Reading a nanobody interface on a Brevundimonas DUF4902 protein

The site on this DUF4902 domain-containing protein from Brevundimonas poses a problem of mixed chemistry. Its helices and an adjoining loop display leucine, alanine and valine among aspartates and basic residues, so a binder must cover nonpolar surface without stranding charges away from water. Our binder is a 120-residue nanobody. All structures and outcomes here are computed predictions, and none comes from an experiment.

Target sequence: MSTSAASLARLIAGELSVLTDDSVKLAVLNGLVDPRPITLDWEYGTPGQQFEGWVVFDHEAQSDTLIVYCEHGFGPLSPWGLVFATPRQGSRSMGMDSGWFRSFMEAFWDSHAATLLAESGQAESR

Starting nanobody: EVQLVESGGGLVQPGRSLTLSCAASGFSLEVIAMGWYRQAPGKQRELVAAILEEVTGYIDSVRGRFTISRDNAKNSIYLQMNSLRPEDTALYYCARLGALLFGEDDEDYWGQGTQVTVSS

Backbone model:
Amino acid sequence: MSTSAASLARLIAGELSVLTDDSVKLAVLNGLVDPRPITLDWEYGTPGQQFEGWVVFDHEAQSDTLIVYCEHGFGPLSPWGLVFATPRQGSRSMGMDSGWFRSFMEAFWDSHAATLLAESGQAESR
Amino acid sequence: EVQLVESGGGLVQPGRSLTLSCAASGFSLEVIAMGWYRQAPGKQRELVAAILEEVTGYIDSVRGRFTISRDNAKNSIYLQMNSLRPEDTALYYCARLGALLFGEDDEDYWGQGTQVTVSS
Repeated sequence: MSTSAASLARLIAGELSVLTDDSVKLAVLNGLVDPRPITLDWEYGTPGQQFEGWVVFDHEAQSDTLIVYCEHGFGPLSPWGLVFATPRQGSRSMGMDSGWFRSFMEAFWDSHAATLLAESGQAESR
Repeated sequence: EVQLVESGGGLVQPGRSLTLSCAASGFSLEVIAMGWYRQAPGKQRELVAAILEEVTGYIDSVRGRFTISRDNAKNSIYLQMNSLRPEDTALYYCARLGALLFGEDDEDYWGQGTQVTVSS
């Protein structure tokens, strides 16, 4: 599957289509962005190694959080990354301070956006 | 170069219906998440309905009354508003989703909006 803005939008829409809770769907939709390129630093390779990914969800203003897509690094079985929007120590790392998931929704459920949704009473309480 | 033009607002009595239109230019709506937002006097702008592909979402206060739809051939989205209530009174905007979470430097992202006034 080639990675493109359209293919990412369709993957995310496919995950949303099985949800029955409109408040969850709306919270996700509210944070989605047109996929845009992002360069991620890969700490476990050669010094300065980087991979290209896509930002698909932007919750920077609320929680300094992005959800990104990158098939490199931890591999295509965990390509959805939950990362800080603000670079740490001049680096936008795929390593520490990030999480990598099998699906977009797994990344979303670990995000602060999901925490805010639960606190508002729009999602089932924990 | 991106432009969004809202229309279809008006003054209506409670219980009536309106259809809002949003024509987009400078980009294609086909695979972009779009939404209708509203801003009542003295309140912050809130997302009320959103669409991506065939997936739609609504806030609780409008679910069952409002329907968002997309016409890719006309590069437009619509908001069908039924059973209107005084609390739906607001200036209504359409926008690409995501850009609205990103602060003050996106003020050019908003059109002029279309006013909906529901008054008994």

Numbering runs sequentially along each chain and follows no antibody scheme. At the start, the binder's CDR2 lies against the target's helices, assisted by framework residues Leu47 and Arg63, while CDR1 and CDR3 reach the loop containing target Asp34. Each design makes one change to the best design so far, the incumbent.

Carrying p.Leu97Ala, the modelled complex appears far more stable than the starting one. In CDR3, leucine rests against target Leu29, whereas alanine only grazes target Leu29, Asn30 and Leu32. Binder Leu101 gains contact with target Gln62, and binder Arg96 loses its salt bridge to target Asp34 in this model. Removing bulk may let the loop settle better. This design becomes the incumbent.

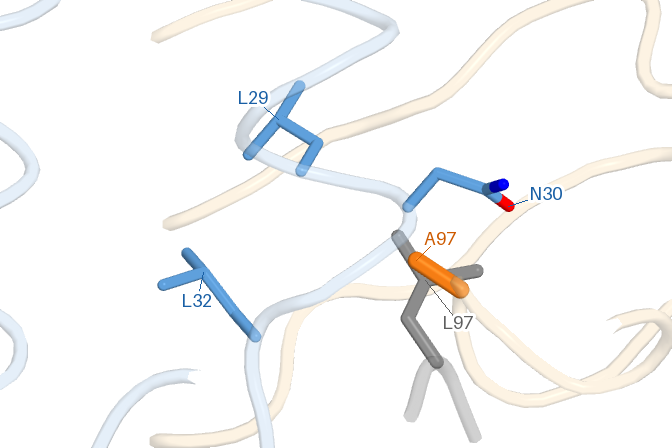
The change p.Leu97Ala, with the old side chain gray, the new one orange, and target Leu29, Asn30 and Leu32 blue. Dashes in these pictures mark polar contacts in a single prediction; the text follows the consensus of the predictions, so the two can differ.

The change p.Phe102His appears to impair predicted binding. The CDR3 phenylalanine lies against target Val33 and Asp58, but the smaller, more polar histidine finds no lasting partner. Neighboring Leu101 also lets go of target Asn30 and Gln62. The lost packing plausibly outweighs the return of binder Arg96's salt bridge.

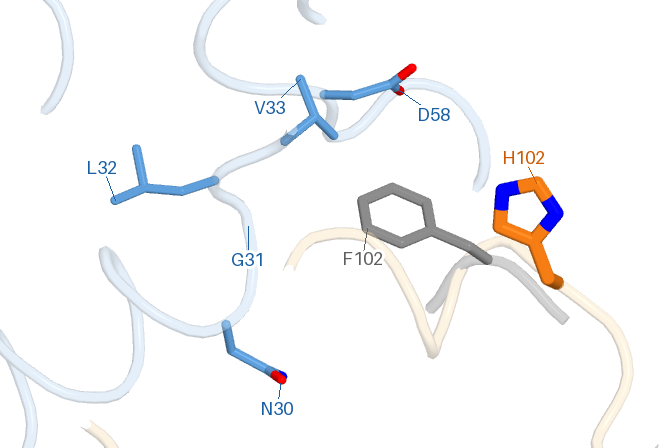
The change p.Phe102His beside target Asn30 through Val33, and Asp58.

Scoring p.Gly57Ala suggests better predicted binding. Glycine in CDR2 hardly reaches target Asp22 and Leu26, while alanine sits against both and against target Lys25. A methyl group seems to fill a small gap, and may also stiffen the backbone, although binder Thr56 loses its backbone hydrogen bond to target Lys25. Ala57 joins Ala97 in the incumbent.

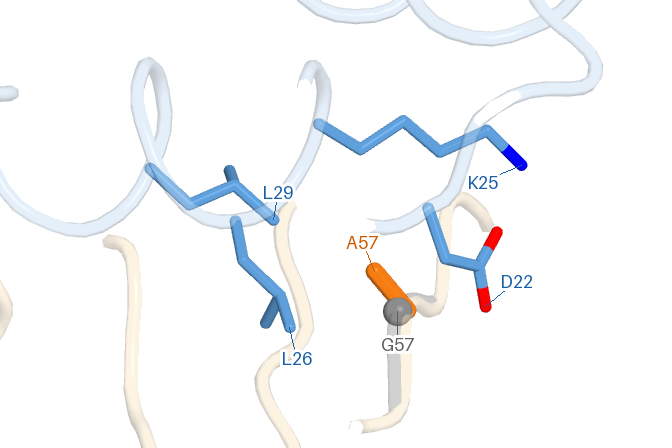
The change p.Gly57Ala among target Asp22, Lys25, Leu26 and Leu29.

The computed affinity conferred by p.Arg96Asn trails that of the incumbent. In the incumbent's model, this CDR3 arginine again forms a salt bridge with target Asp34. Asparagine offers a hydrogen bond instead, and a neutral amide is probably a poorer partner for the carboxylate than a positive charge.

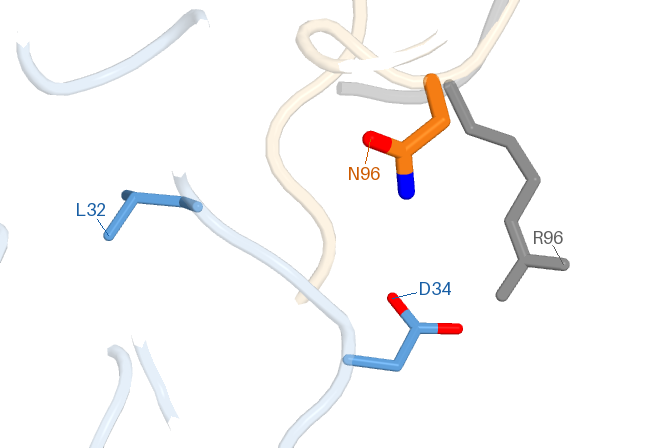
The change p.Arg96Asn with target Leu32 and Asp34.

By prediction, p.Thr56Asp likely leaves complex formation unaffected. Both residues at this CDR2 position merely skim target Asp22 and Lys25, so the added charge presumably has little to act on. The incumbent keeps threonine.

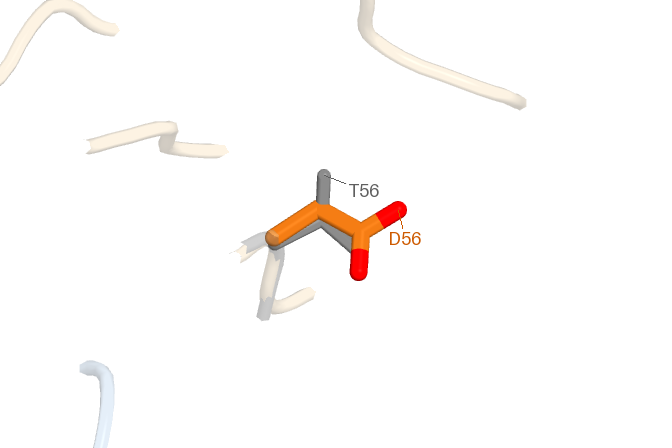
The change p.Thr56Asp, with no target residue near enough to draw.

Carrying p.Leu101Tyr, the modelled complex appears about as stable as the incumbent's. Tyrosine preserves this CDR3 position's packing against target Asn30 and Gln62 and adds a backbone hydrogen bond to the latter. Meanwhile, binder Leu47 loses contact with target Leu26 and Asn30. Gains and losses may cancel, and leucine stays.

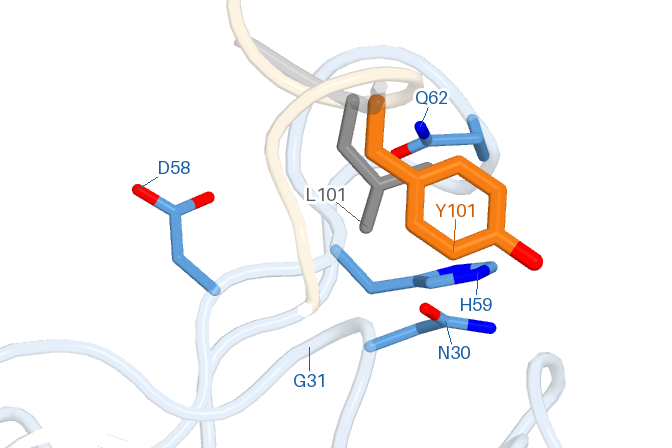
The change p.Leu101Tyr near target Asn30, Asp58 and Gln62.

The change p.Phe102Trp appears to have essentially no effect on predicted binding. Tryptophan retains the contact with target Asp58 and gives up the one with target Val33. The larger ring seems to fit without offering any advantage, and it is not adopted.

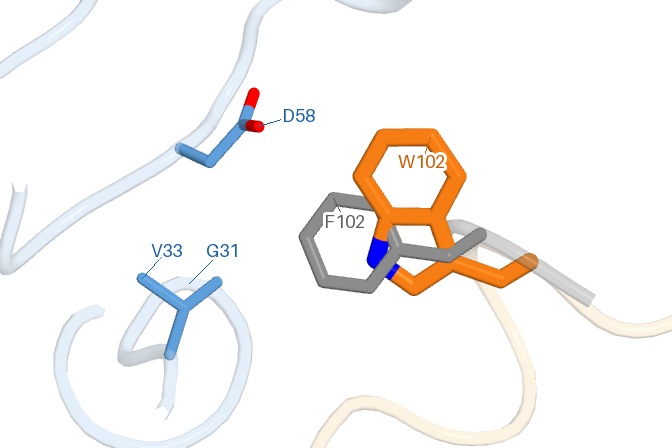
The change p.Phe102Trp beside target Gly31, Val33 and Asp58.

Scoring p.Ala97Asp suggests that predicted binding is about unchanged. Where alanine makes only glancing contact, aspartate presses against target Leu32 and Val33, but it also brings a negative charge near target Asp34. Repulsion may offset the added packing. Alanine remains.

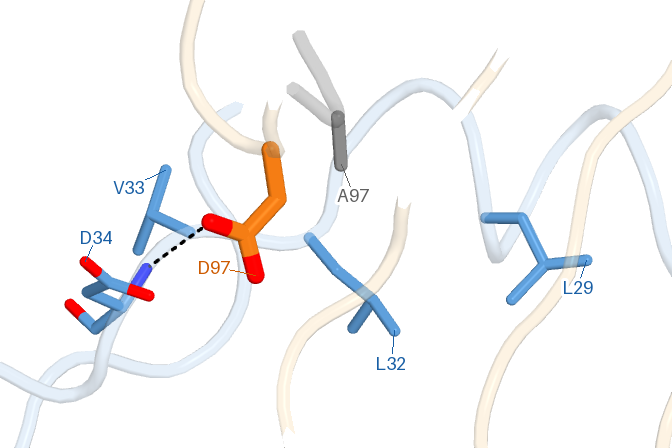
The change p.Ala97Asp with target Leu29, Leu32, Val33 and Asp34.

The expected affinity with p.Arg96Glu falls below the incumbent's. The salt bridge to target Asp34 disappears, and glutamate holds no steady contact. Both replacements for this arginine remove a positive charge near an acid, which suggests that the charge matters. Both also cost the backbone hydrogen bond between binder Gly98 and target Asn30.

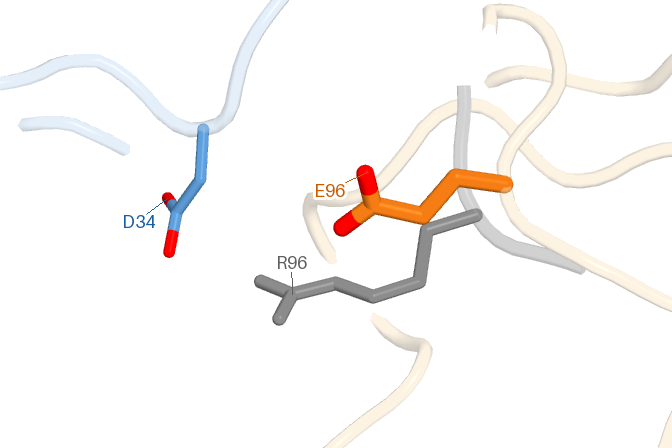
The change p.Arg96Glu with target Asp34.

In the model, p.Ala50Trp likely disfavors complex formation. Alanine in CDR2 touches target Leu29, and tryptophan reaches target Leu26 as well. However, CDR3 contacts shift: binder Leu101 leaves target Asn30 and Gln62, and binder Gly98 switches its backbone hydrogen bond from target Asn30 to Leu32. The large ring seems to gain local contact at the expense of the wider fit.

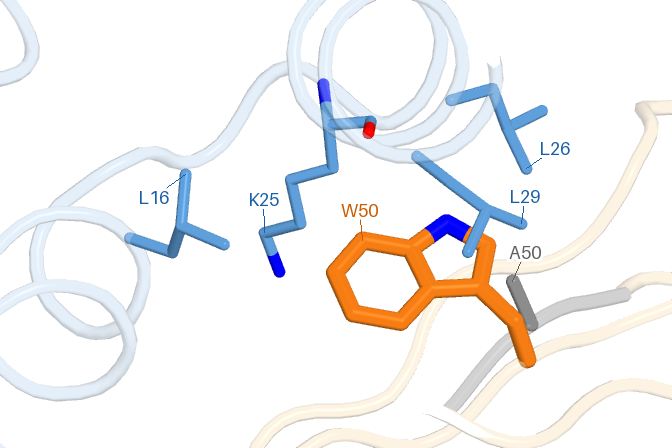
The change p.Ala50Trp among target Leu16, Lys25, Leu26 and Leu29.

With p.Leu101Lys, the predicted complex appears roughly as stable as the incumbent's. Lysine exchanges packing against target Asn30 and Gln62 for a salt bridge to target Asp58, while binder Phe102 loses its hold on target Val33 and Asp58. This looks like an even trade, and leucine is retained.

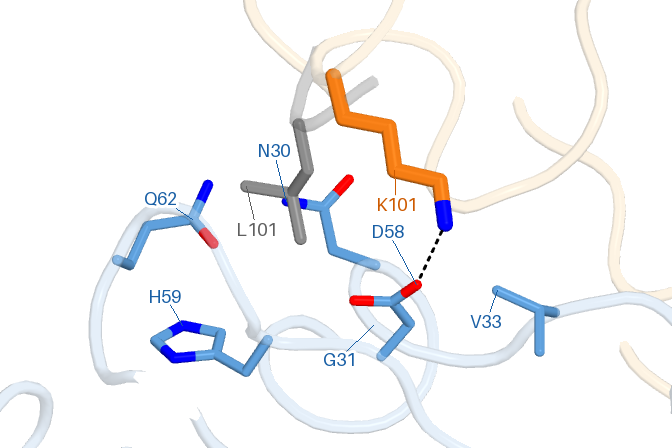
The change p.Leu101Lys near target Asn30, Val33, Asp58 and Gln62.

The change p.Val55Gly appears to impair predicted binding severely. This CDR2 valine nestles against target Ala13, Leu16 and Ser17, and with glycine the binder cannot be placed reliably. Lost nonpolar packing and a looser backbone are reasonable explanations, though there is no trustworthy structure to check them against.

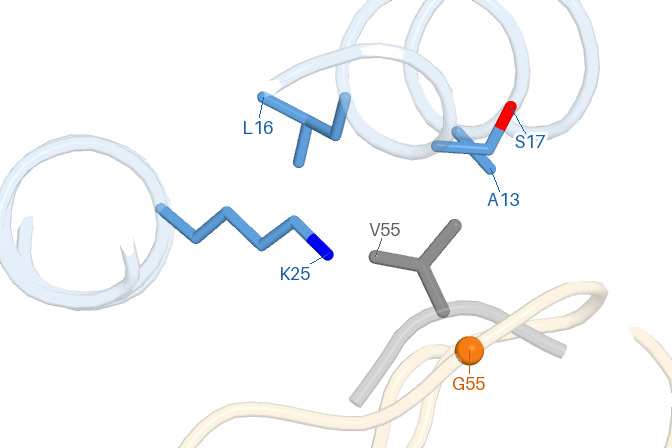
The change p.Val55Gly with target Ala13, Leu16, Ser17 and Lys25.

Scoring p.Leu100Thr suggests much the same predicted binding. The CDR3 leucine has no consistent partner, and threonine only brushes target Asn30. This position seems peripheral, and the incumbent stands.

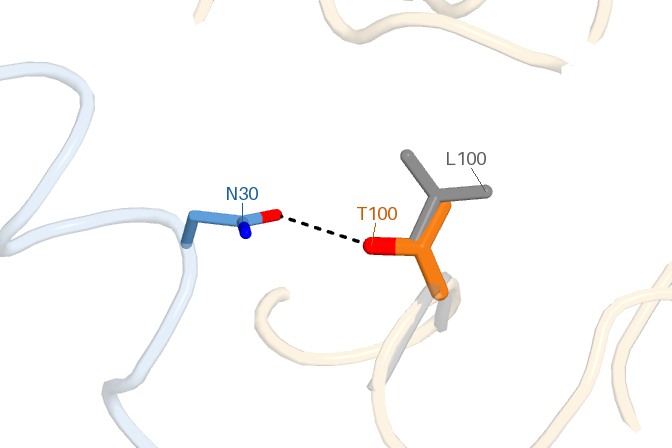
The change p.Leu100Thr beside target Asn30.

The computed affinity conferred by p.Ala50Phe trails the incumbent's by a wide margin. Phenylalanine still touches target Leu29, but binder Leu52 loses that same partner and binder Leu47 loses target Asn30. Again, an aromatic ring here seems to disturb other contacts. Size alone does not explain why it fares worse than the larger tryptophan.

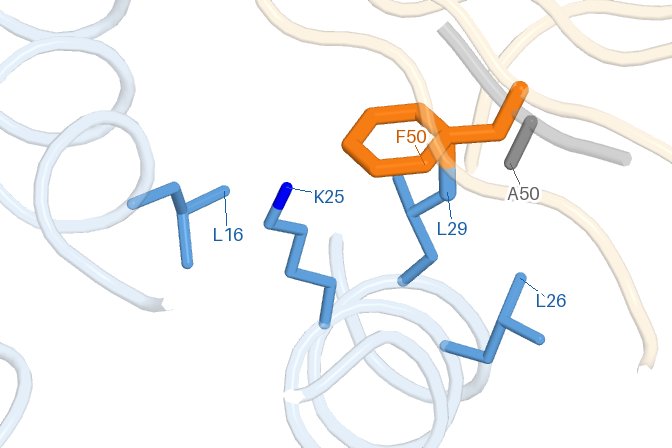
The change p.Ala50Phe among target Leu16, Lys25, Leu26 and Leu29.

The change p.Ala57Asn is predicted to disfavor complex formation strongly. The binder adopts a different pose, with asparagine against target Glu43 instead of Asp22, Lys25 and Leu26. The space that accepts a methyl group probably cannot accommodate a larger, polar amide.

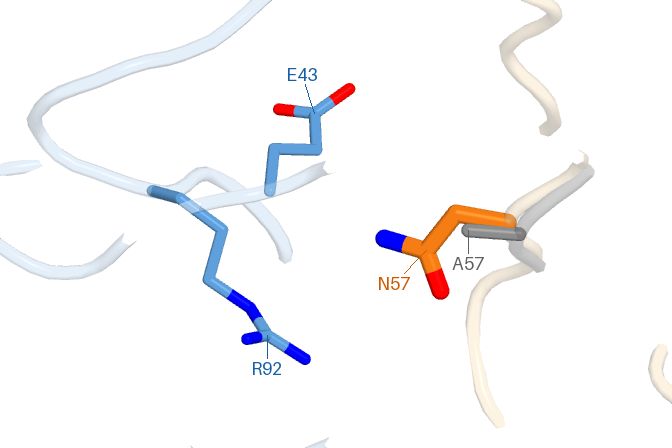
The change p.Ala57Asn, with the old binder laid onto the new pose, near target Glu43 and Arg92.

Carrying p.Ile32Lys, the modelled complex appears more stable than the incumbent's. In CDR1, isoleucine sets a hydrocarbon against target Asp34, whereas lysine forms a salt bridge with it. Matching the charge plausibly outweighs the contacts that binder Leu47 and Gly98 lose with target Asn30. Lys32 is carried forward with Ala57 and Ala97.

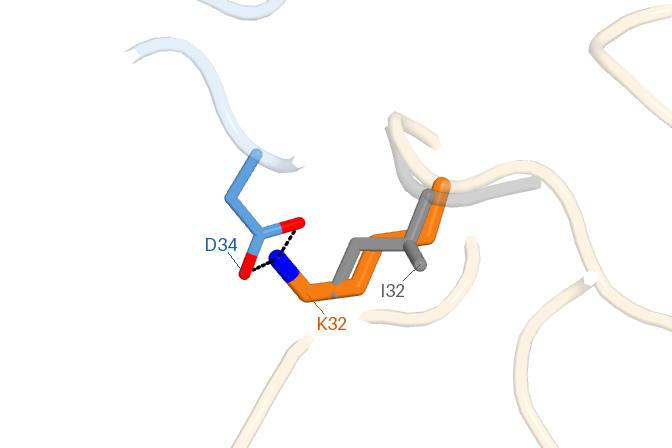
The change p.Ile32Lys with target Asp34.

The change p.Phe102Arg appears to have little effect on predicted binding. Packing against target Val33 and Asp58 gives way to a hydrogen bond to the backbone of target Leu32, and binder Leu101 adds a backbone hydrogen bond to target Gln62. Unlike histidine, arginine finds a substitute interaction, which may explain why it is tolerated. Phenylalanine stays.

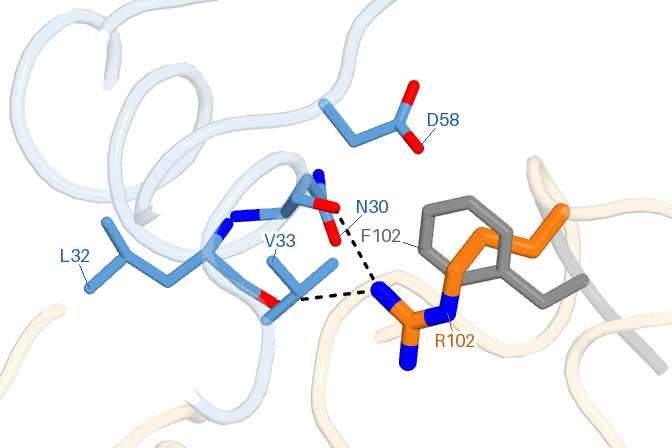
The change p.Phe102Arg near target Asn30, Leu32, Val33 and Asp58.

The best design of the series is p.Ile32Lys + p.Gly57Ala + p.Leu97Ala. It is predicted to bind far better than the start, and its interface is modelled with confidence.

Final nanobody: EVQLVESGGGLVQPGRSLTLSCAASGFSLEVKAMGWYRQAPGKQRELVAAILEEVTAYIDSVRGRFTISRDNAKNSIYLQMNSLRPEDTALYYCARAGALLFGEDDEDYWGQGTQVTVSS

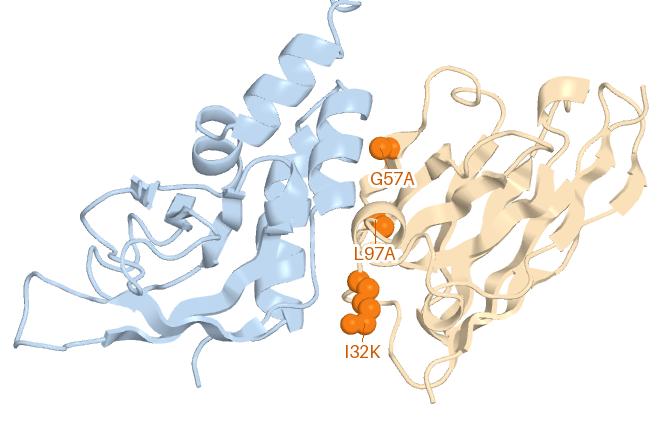
The whole final complex, with the target pale blue, the binder pale orange, and the side chains that differ from the start as orange spheres.

Against the target's helices, the predictions favor closely fitted nonpolar side chains in CDR2. Binder Val55 covers target Ala13, Leu16 and Ser17, and binder Leu52, which is never varied, covers target Ile12, Ala13 and Leu29. Alanine suits binder positions 50 and 57. Near the target's acids, the models favor positive charge: binder Lys32 pairs with target Asp34, and the unvaried framework Arg63 pairs with target Asp22. Binder Arg96 is also preferred, although in the final model it bonds to the backbone of target Leu32 rather than to Asp34.

Elsewhere in CDR3, the predictions favor a residue smaller than leucine at 97 and one able to keep hold of the target at 102, whether a large aromatic or arginine. Binder positions 56, 100 and 101 tolerate the alternatives tried. The choices to avoid in the binder are aromatic bulk at 50, glycine at 55, asparagine at 57, loss of the positive charge at 96, and histidine at 102.